User: A tyrosine lies among the helices at this site on a RelE/ParE family toxin from Bacteroidales, with arginines and hydrophobic side chains nearby. How do changes to an 82-residue helical minibinder affect its fit there?

Target: MKRYEVIITENAQQDLRDLSNTIIFEYKSPITAIRYLRGIYDEFRWLQSNAESLKIQTSKSFAKFGFNTRRINYKKMAIIYCVVANIVYIKRVIPAGTINVIK

Starting binder: EEEEEEEDRKSDFKIFFILLRILIDGLTKYAKKLEEEGEDTEFTKEFIEKYKKALERLEEKEEAGEEELDEDEYEEILKELE

Expert: Every structure and outcome here is computed from models of the complex, with nothing measured. The binder lays its first helix across that tyrosine, the target's Tyr41, with support from its second and third helices. Each round is compared with the template, the best design so far.

User: What does Glu7Leu/Lys29Arg do to the starting binder?

Expert: Predicted affinity is higher, and the pair enters the template. In the binder's first helix, Glu7 has no stable partner, whereas leucine rests against the target's Arg3. Arg29 keeps the lysine's contact with target Phe25 and adds a hydrogen bond to Asn21. Other contacts shift too, and either change could be responsible.

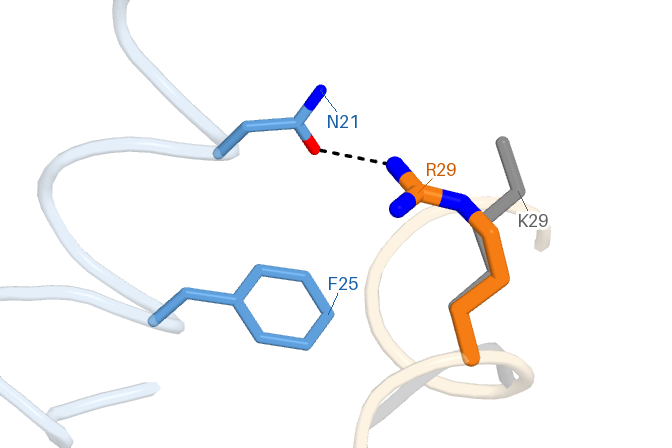
Lys29Arg beside target Asn21 and Phe25, with the old side chain gray, the new one orange and target residues blue. Throughout, dashed lines are the polar contacts of just the one model drawn; the text goes by what most predictions agree on, which may be fewer bonds.

User: What about Ile22Gln/Tyr74Phe?

Expert: This is expected to be a much weaker binder. Gln22 still meets target Leu16 and Arg17 and hydrogen-bonds to the backbone of Gln13, but it puts a polar amide against a leucine. In the binder's third helix, Phe74 lacks the tyrosine hydroxyl and loses the hydrogen bonds to target Tyr41 and Arg45. Both could be costly, and neither is kept.

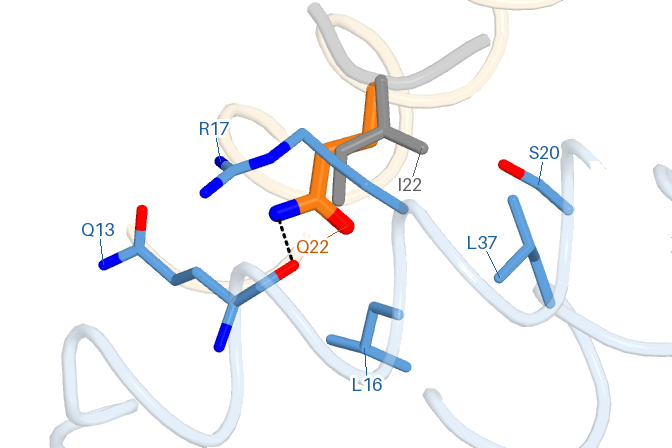
Ile22Gln with target Gln13, Leu16, Arg17 and Leu37.

User: And Ser11Thr/Tyr74Glu?

Expert: The pair is predicted to be roughly neutral, so the template stands. The binder's Ser11 hydrogen-bonds to target Gln48 and the backbone of Val6, while threonine packs against those residues instead. Glu74 keeps a hydrogen bond to target Tyr41 and forms a salt bridge with Arg45. Both changes may matter little, or they may cancel.

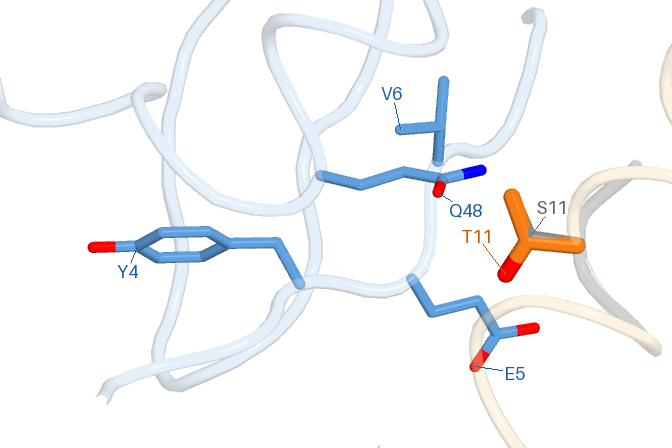
Ser11Thr near target Val6 and Gln48.

User: How does Ser11His/Tyr30His fare?

Expert: It underperforms badly in silico and is dropped. His11 leaves the serine's partners for target Tyr41 and Arg45, and the neighboring binder Asp12 loses its hydrogen bond to Gln48. Farther along the helix, His30 still touches target Ile24 and Phe25 but no longer reaches Pro30. Crowding at one position and poorer hydrophobic cover at the other are plausible causes.

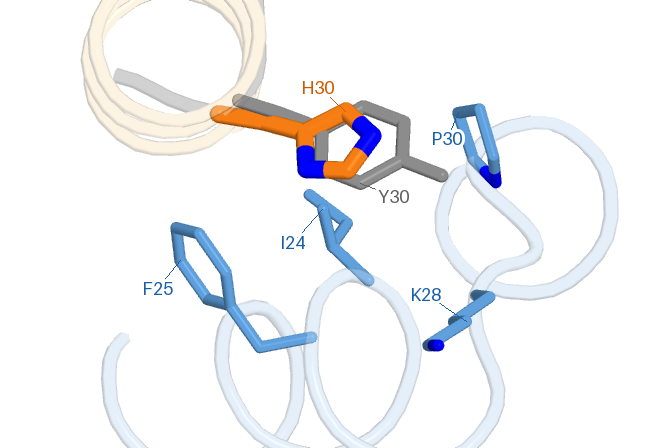
Tyr30His with target Ile24, Phe25 and Pro30.

User: What happens with Leu23Ile/Tyr51Val?

Expert: The predicted effect is strongly negative, and the template stays. Ile23 retains the leucine's contacts with target Ile34 and Leu37. In the binder's second helix, Tyr51 also touches Ile34, but the short valine finds no lasting partner. That loss is the visible suspect, though isoleucine's different branching could also disturb the fit.

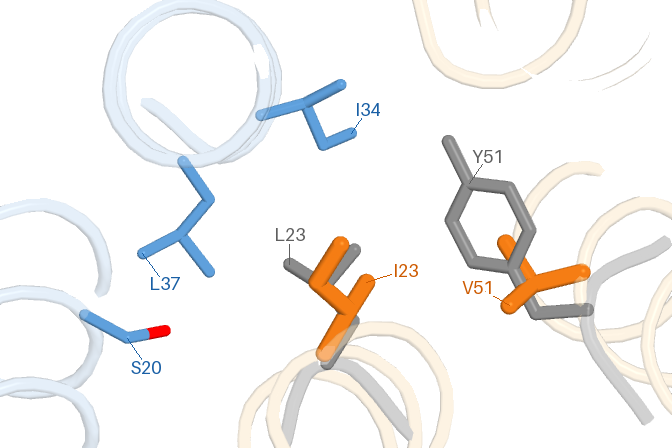
Leu23Ile/Tyr51Val near target Ile34 and Leu37.

User: What does Asp12His do on its own?

Expert: Predicted affinity is lower, so aspartate stays. The binder's Asp12 hydrogen-bonds to target Tyr41 and Gln48 and forms a salt bridge with Arg45. Histidine keeps the bond to Tyr41 and leans against Arg45, but loses the other polar links. A compact negative group seems better suited to this spot.

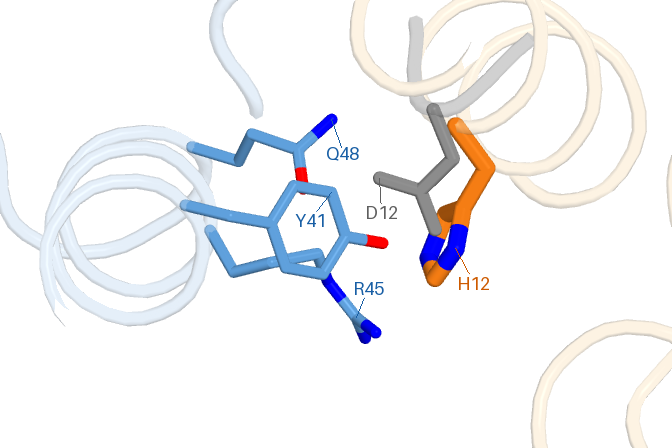
Asp12His with target Tyr41, Arg45 and Gln48.

User: And Ile18Thr?

Expert: It is predicted to be deleterious and is set aside. Both side chains touch target Ile8 and Gln13, but threonine is smaller and more polar, and the binder's nearby Ile15 loses its own contact with Ile8. The change probably thins the hydrophobic cover over this strand residue.

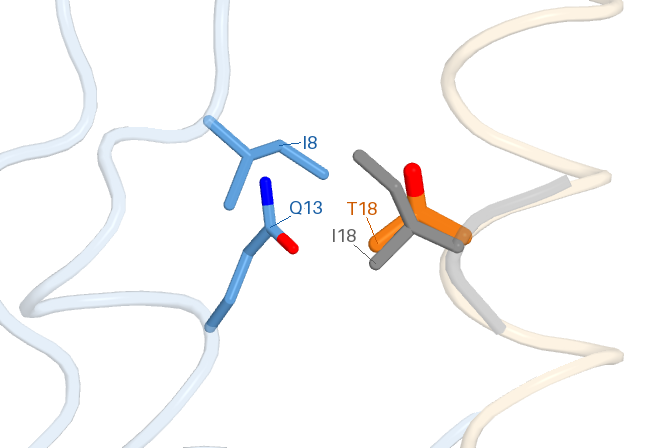
Ile18Thr beside target Ile8 and Gln13.

User: What comes of Leu19Met/Tyr74Val?

Expert: The pair underperforms in silico and is not kept. The binder's Leu19 touches target Tyr41, and the longer methionine also reaches Leu37 and Ile40. Val74 touches Tyr41 but gives up the tyrosine's hydrogen bonds and its contact with Arg45. That loss may outweigh the added packing, although methionine itself could be unhelpful.

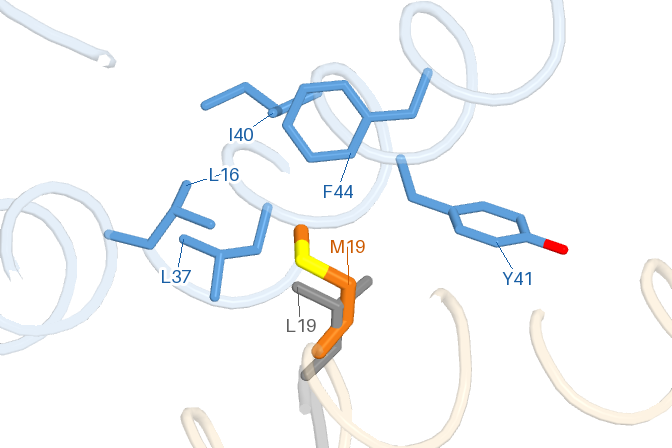
Leu19Met among target Leu37, Ile40 and Tyr41.

User: How about Ile22His?

Expert: A much weaker binder is expected, and the template keeps isoleucine, which sits against target Leu16 and Arg17. With histidine the complex cannot be modelled reliably, so there are no new contacts to interpret. Together with the glutamine round, this suggests that the position prefers an aliphatic side chain to a polar one.

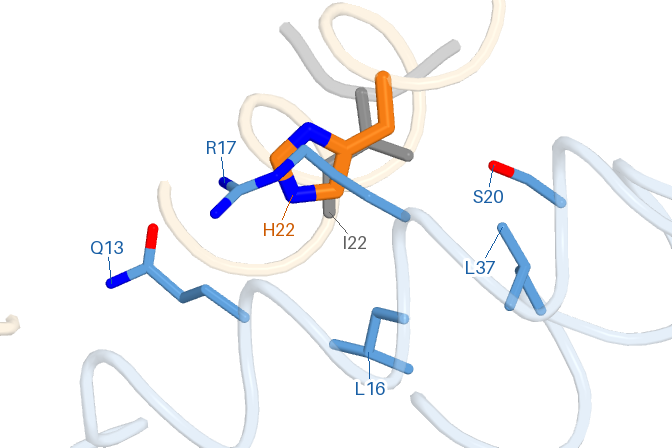
Ile22His near target Leu16 and Arg17.

User: What is the effect of Lys33His/Phe47Leu?

Expert: The predicted effect is negative, so both are dropped. His33 touches target Phe25 as the lysine does, but the binder's Arg29 loses its hydrogen bond to Asn21. In the second helix, Phe47 covers target Ile31 and Ile34, whereas leucine meets Pro30 and Ile34. The lost bond or the lost ring could account for the result.

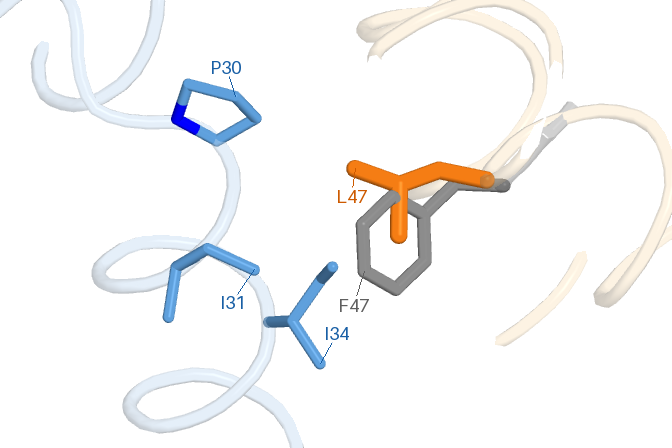
Phe47Leu with target Pro30, Ile31 and Ile34.

User: And Leu27Tyr?

Expert: Predicted affinity is far lower, and leucine remains. Tyrosine touches the same target residues, Ile24 and Pro30, but its neighbors shift: binder Phe47 gains contact with target Pro30, binder Tyr30 loses it, and binder Phe43 leaves Ile31. The larger ring probably disrupts a closely fitted hydrophobic cluster.

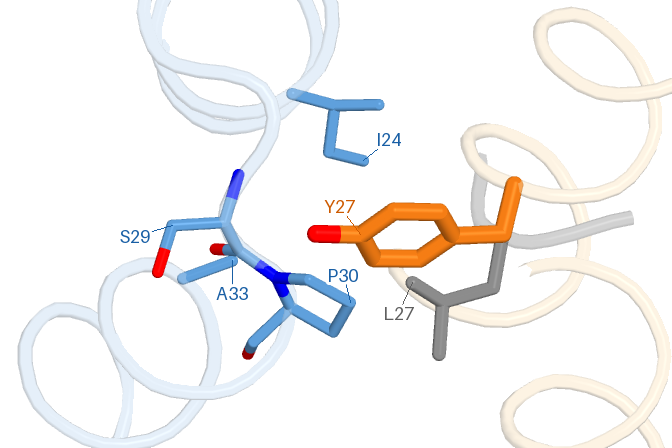
Leu27Tyr beside target Ile24 and Pro30.

User: What does Ser11Leu/Phe47Trp give?

Expert: The pair is predicted to be highly deleterious and is discarded. Leu11 trades the serine's hydrogen bonds for contact with target Arg45, and binder Asp12 loses its bond to Gln48, much as with His11. Trp47 makes no consistent contact with the target, abandoning Ile31 and Ile34. Either side chain may be too bulky for its place.

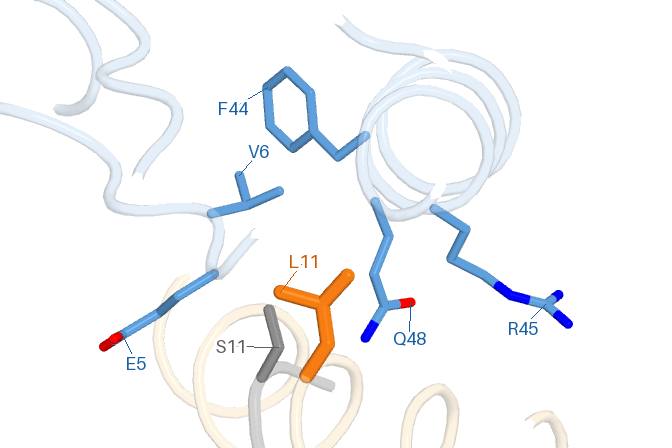
Ser11Leu with target Val6, Arg45 and Gln48.

User: What about Ser11Thr alone?

Expert: It outperforms the template in silico and is carried forward. Threonine again replaces the serine's hydrogen bonds with packing against target Val6 and Gln48. Its extra methyl group seems to fill a small space that histidine and leucine do not fit. This also implies that Tyr74Glu offsets the gain in the earlier pair, despite its salt bridge.

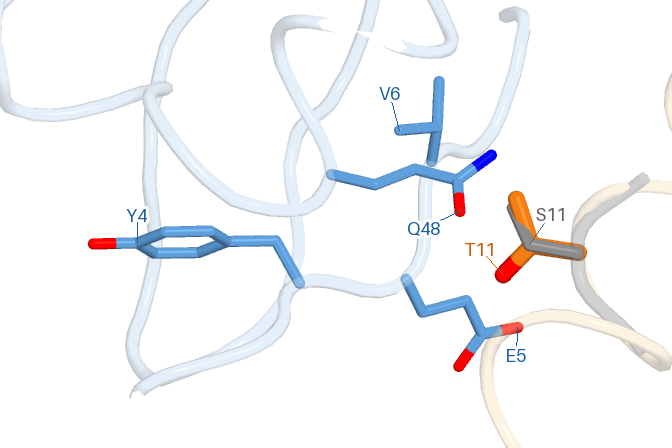
Ser11Thr beside target Val6 and Gln48.

User: How does Tyr74Arg/Leu81Met turn out?

Expert: This is expected to be a stronger binder, and it becomes the template. Near the end of the third helix, Leu81 touches only target Arg38, while methionine also reaches Ile34 and Leu37. Arg74 loses the tyrosine's hydrogen bonds and lies against target Arg45, normally an unfavorable pairing of like charges, though binder Asp12 gains a salt bridge with Arg45 in this model. Methionine's reach is an appealing explanation, but neither change is tested alone.

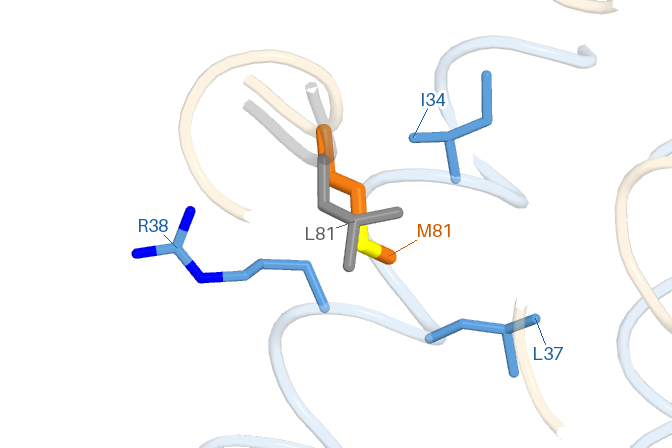
Leu81Met with target Ile34, Leu37 and Arg38.

User: And Leu7Glu/Glu82Lys?

Expert: Predicted affinity is lower, so the template holds. Returning to glutamate removes Leu7's contacts with target Arg3 and Glu5, and may bring like charges together. At the binder's tip, the backbone of Glu82 hydrogen-bonds to target Arg35, whereas Lys82 only grazes it, perhaps repelled. The result fits a benefit from Leu7 without isolating it.

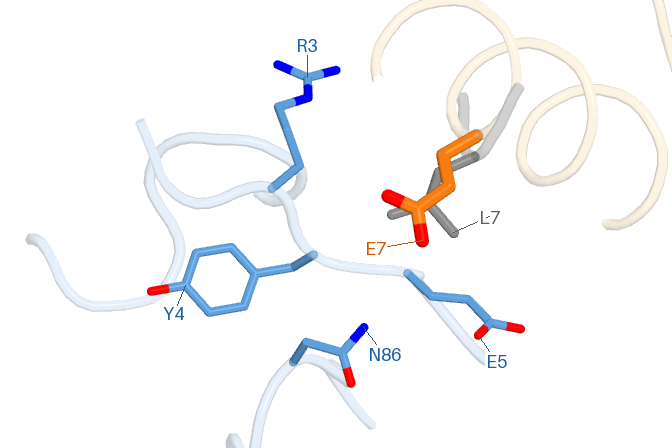
Leu7Glu near target Arg3 and Glu5.

User: What does Asp8Thr/Phe47Tyr do?

Expert: The predicted effect is positive, and both join the template. Thr8 replaces the aspartate's salt bridge to target Arg3 with a hydrogen bond, and Tyr47 touches Ile34 just as phenylalanine does. Elsewhere, binder Thr11 gains contact with target Glu5, and binder Glu71 pairs with Arg45. These adjustments may help, but the changed residues' own contacts do not explain the gain.

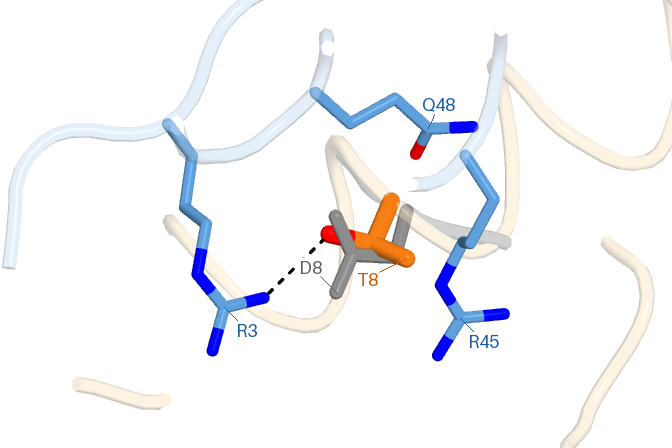
Asp8Thr with target Arg3, Arg45 and Gln48.

User: What about Ile15Val/Tyr30Ile?

Expert: It underperforms in silico, leaving the template unchanged. The binder's Ile15 nestles among target Val6, Ile8, Tyr41 and Phe44, and the shorter valine loses Val6 and Phe44. Ile30 keeps target Ile24 and Phe25 but, like His30, misses Pro30. Both changes shrink side chains that span hydrophobic surfaces, which probably explains the decline.

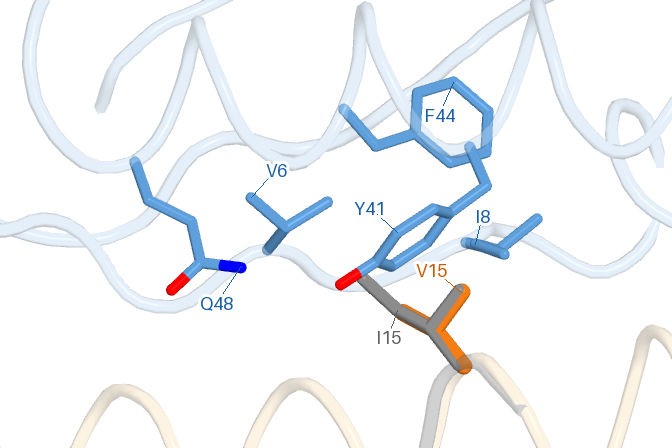
Ile15Val among target Val6, Ile8, Tyr41 and Phe44.

User: Which design is best overall?

Expert: The one carrying Glu7Leu/Asp8Thr/Ser11Thr/Lys29Arg/Phe47Tyr/Tyr74Arg/Leu81Met. Its predicted affinity is far higher than the starting binder's, and its interface is modelled with confidence.

Its sequence: EEEEEELTRKTDFKIFFILLRILIDGLTRYAKKLEEEGEDTEFTKEYIEKYKKALERLEEKEEAGEEELDEDEREEILKEME

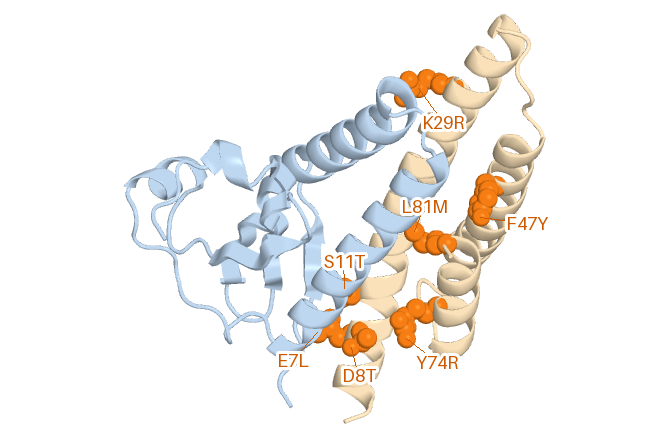
The whole final complex, with the target pale blue, the binder pale orange and side chains that differ from the start as orange spheres.

User: So what does this target want from a binder?

Expert: The predictions favor a closely fitted hydrophobic face along the first helix. That means isoleucine at binder positions 15, 18 and 22, covering the target from Val6 and Phe44 across to Leu16, and leucine at 27 against Pro30. Changes made alone support this for 18, 22 and 27. Among polar residues, they favor a small threonine at 11 and aspartate at 12, facing target Tyr41, Arg45 and Gln48.

Paired changes give less certain support to binder Leu7 and Thr8 by target Arg3, Arg29 by Asn21, and Tyr30 across Ile24, Phe25 and Pro30. The same holds for Leu23, Tyr47, Tyr51 and Met81 around target Ile34. Binder position 74 has no clear rule, since a salt bridge there brings no evident benefit and the best design tolerates a like charge.

The predictions argue against polar replacements at binder positions 18 and 22, losing the negative charge at 12, and a large ring at 27. More tentatively, they argue against bulk at 11, tryptophan at 47, and shortening the side chains at 15, 30 and 51.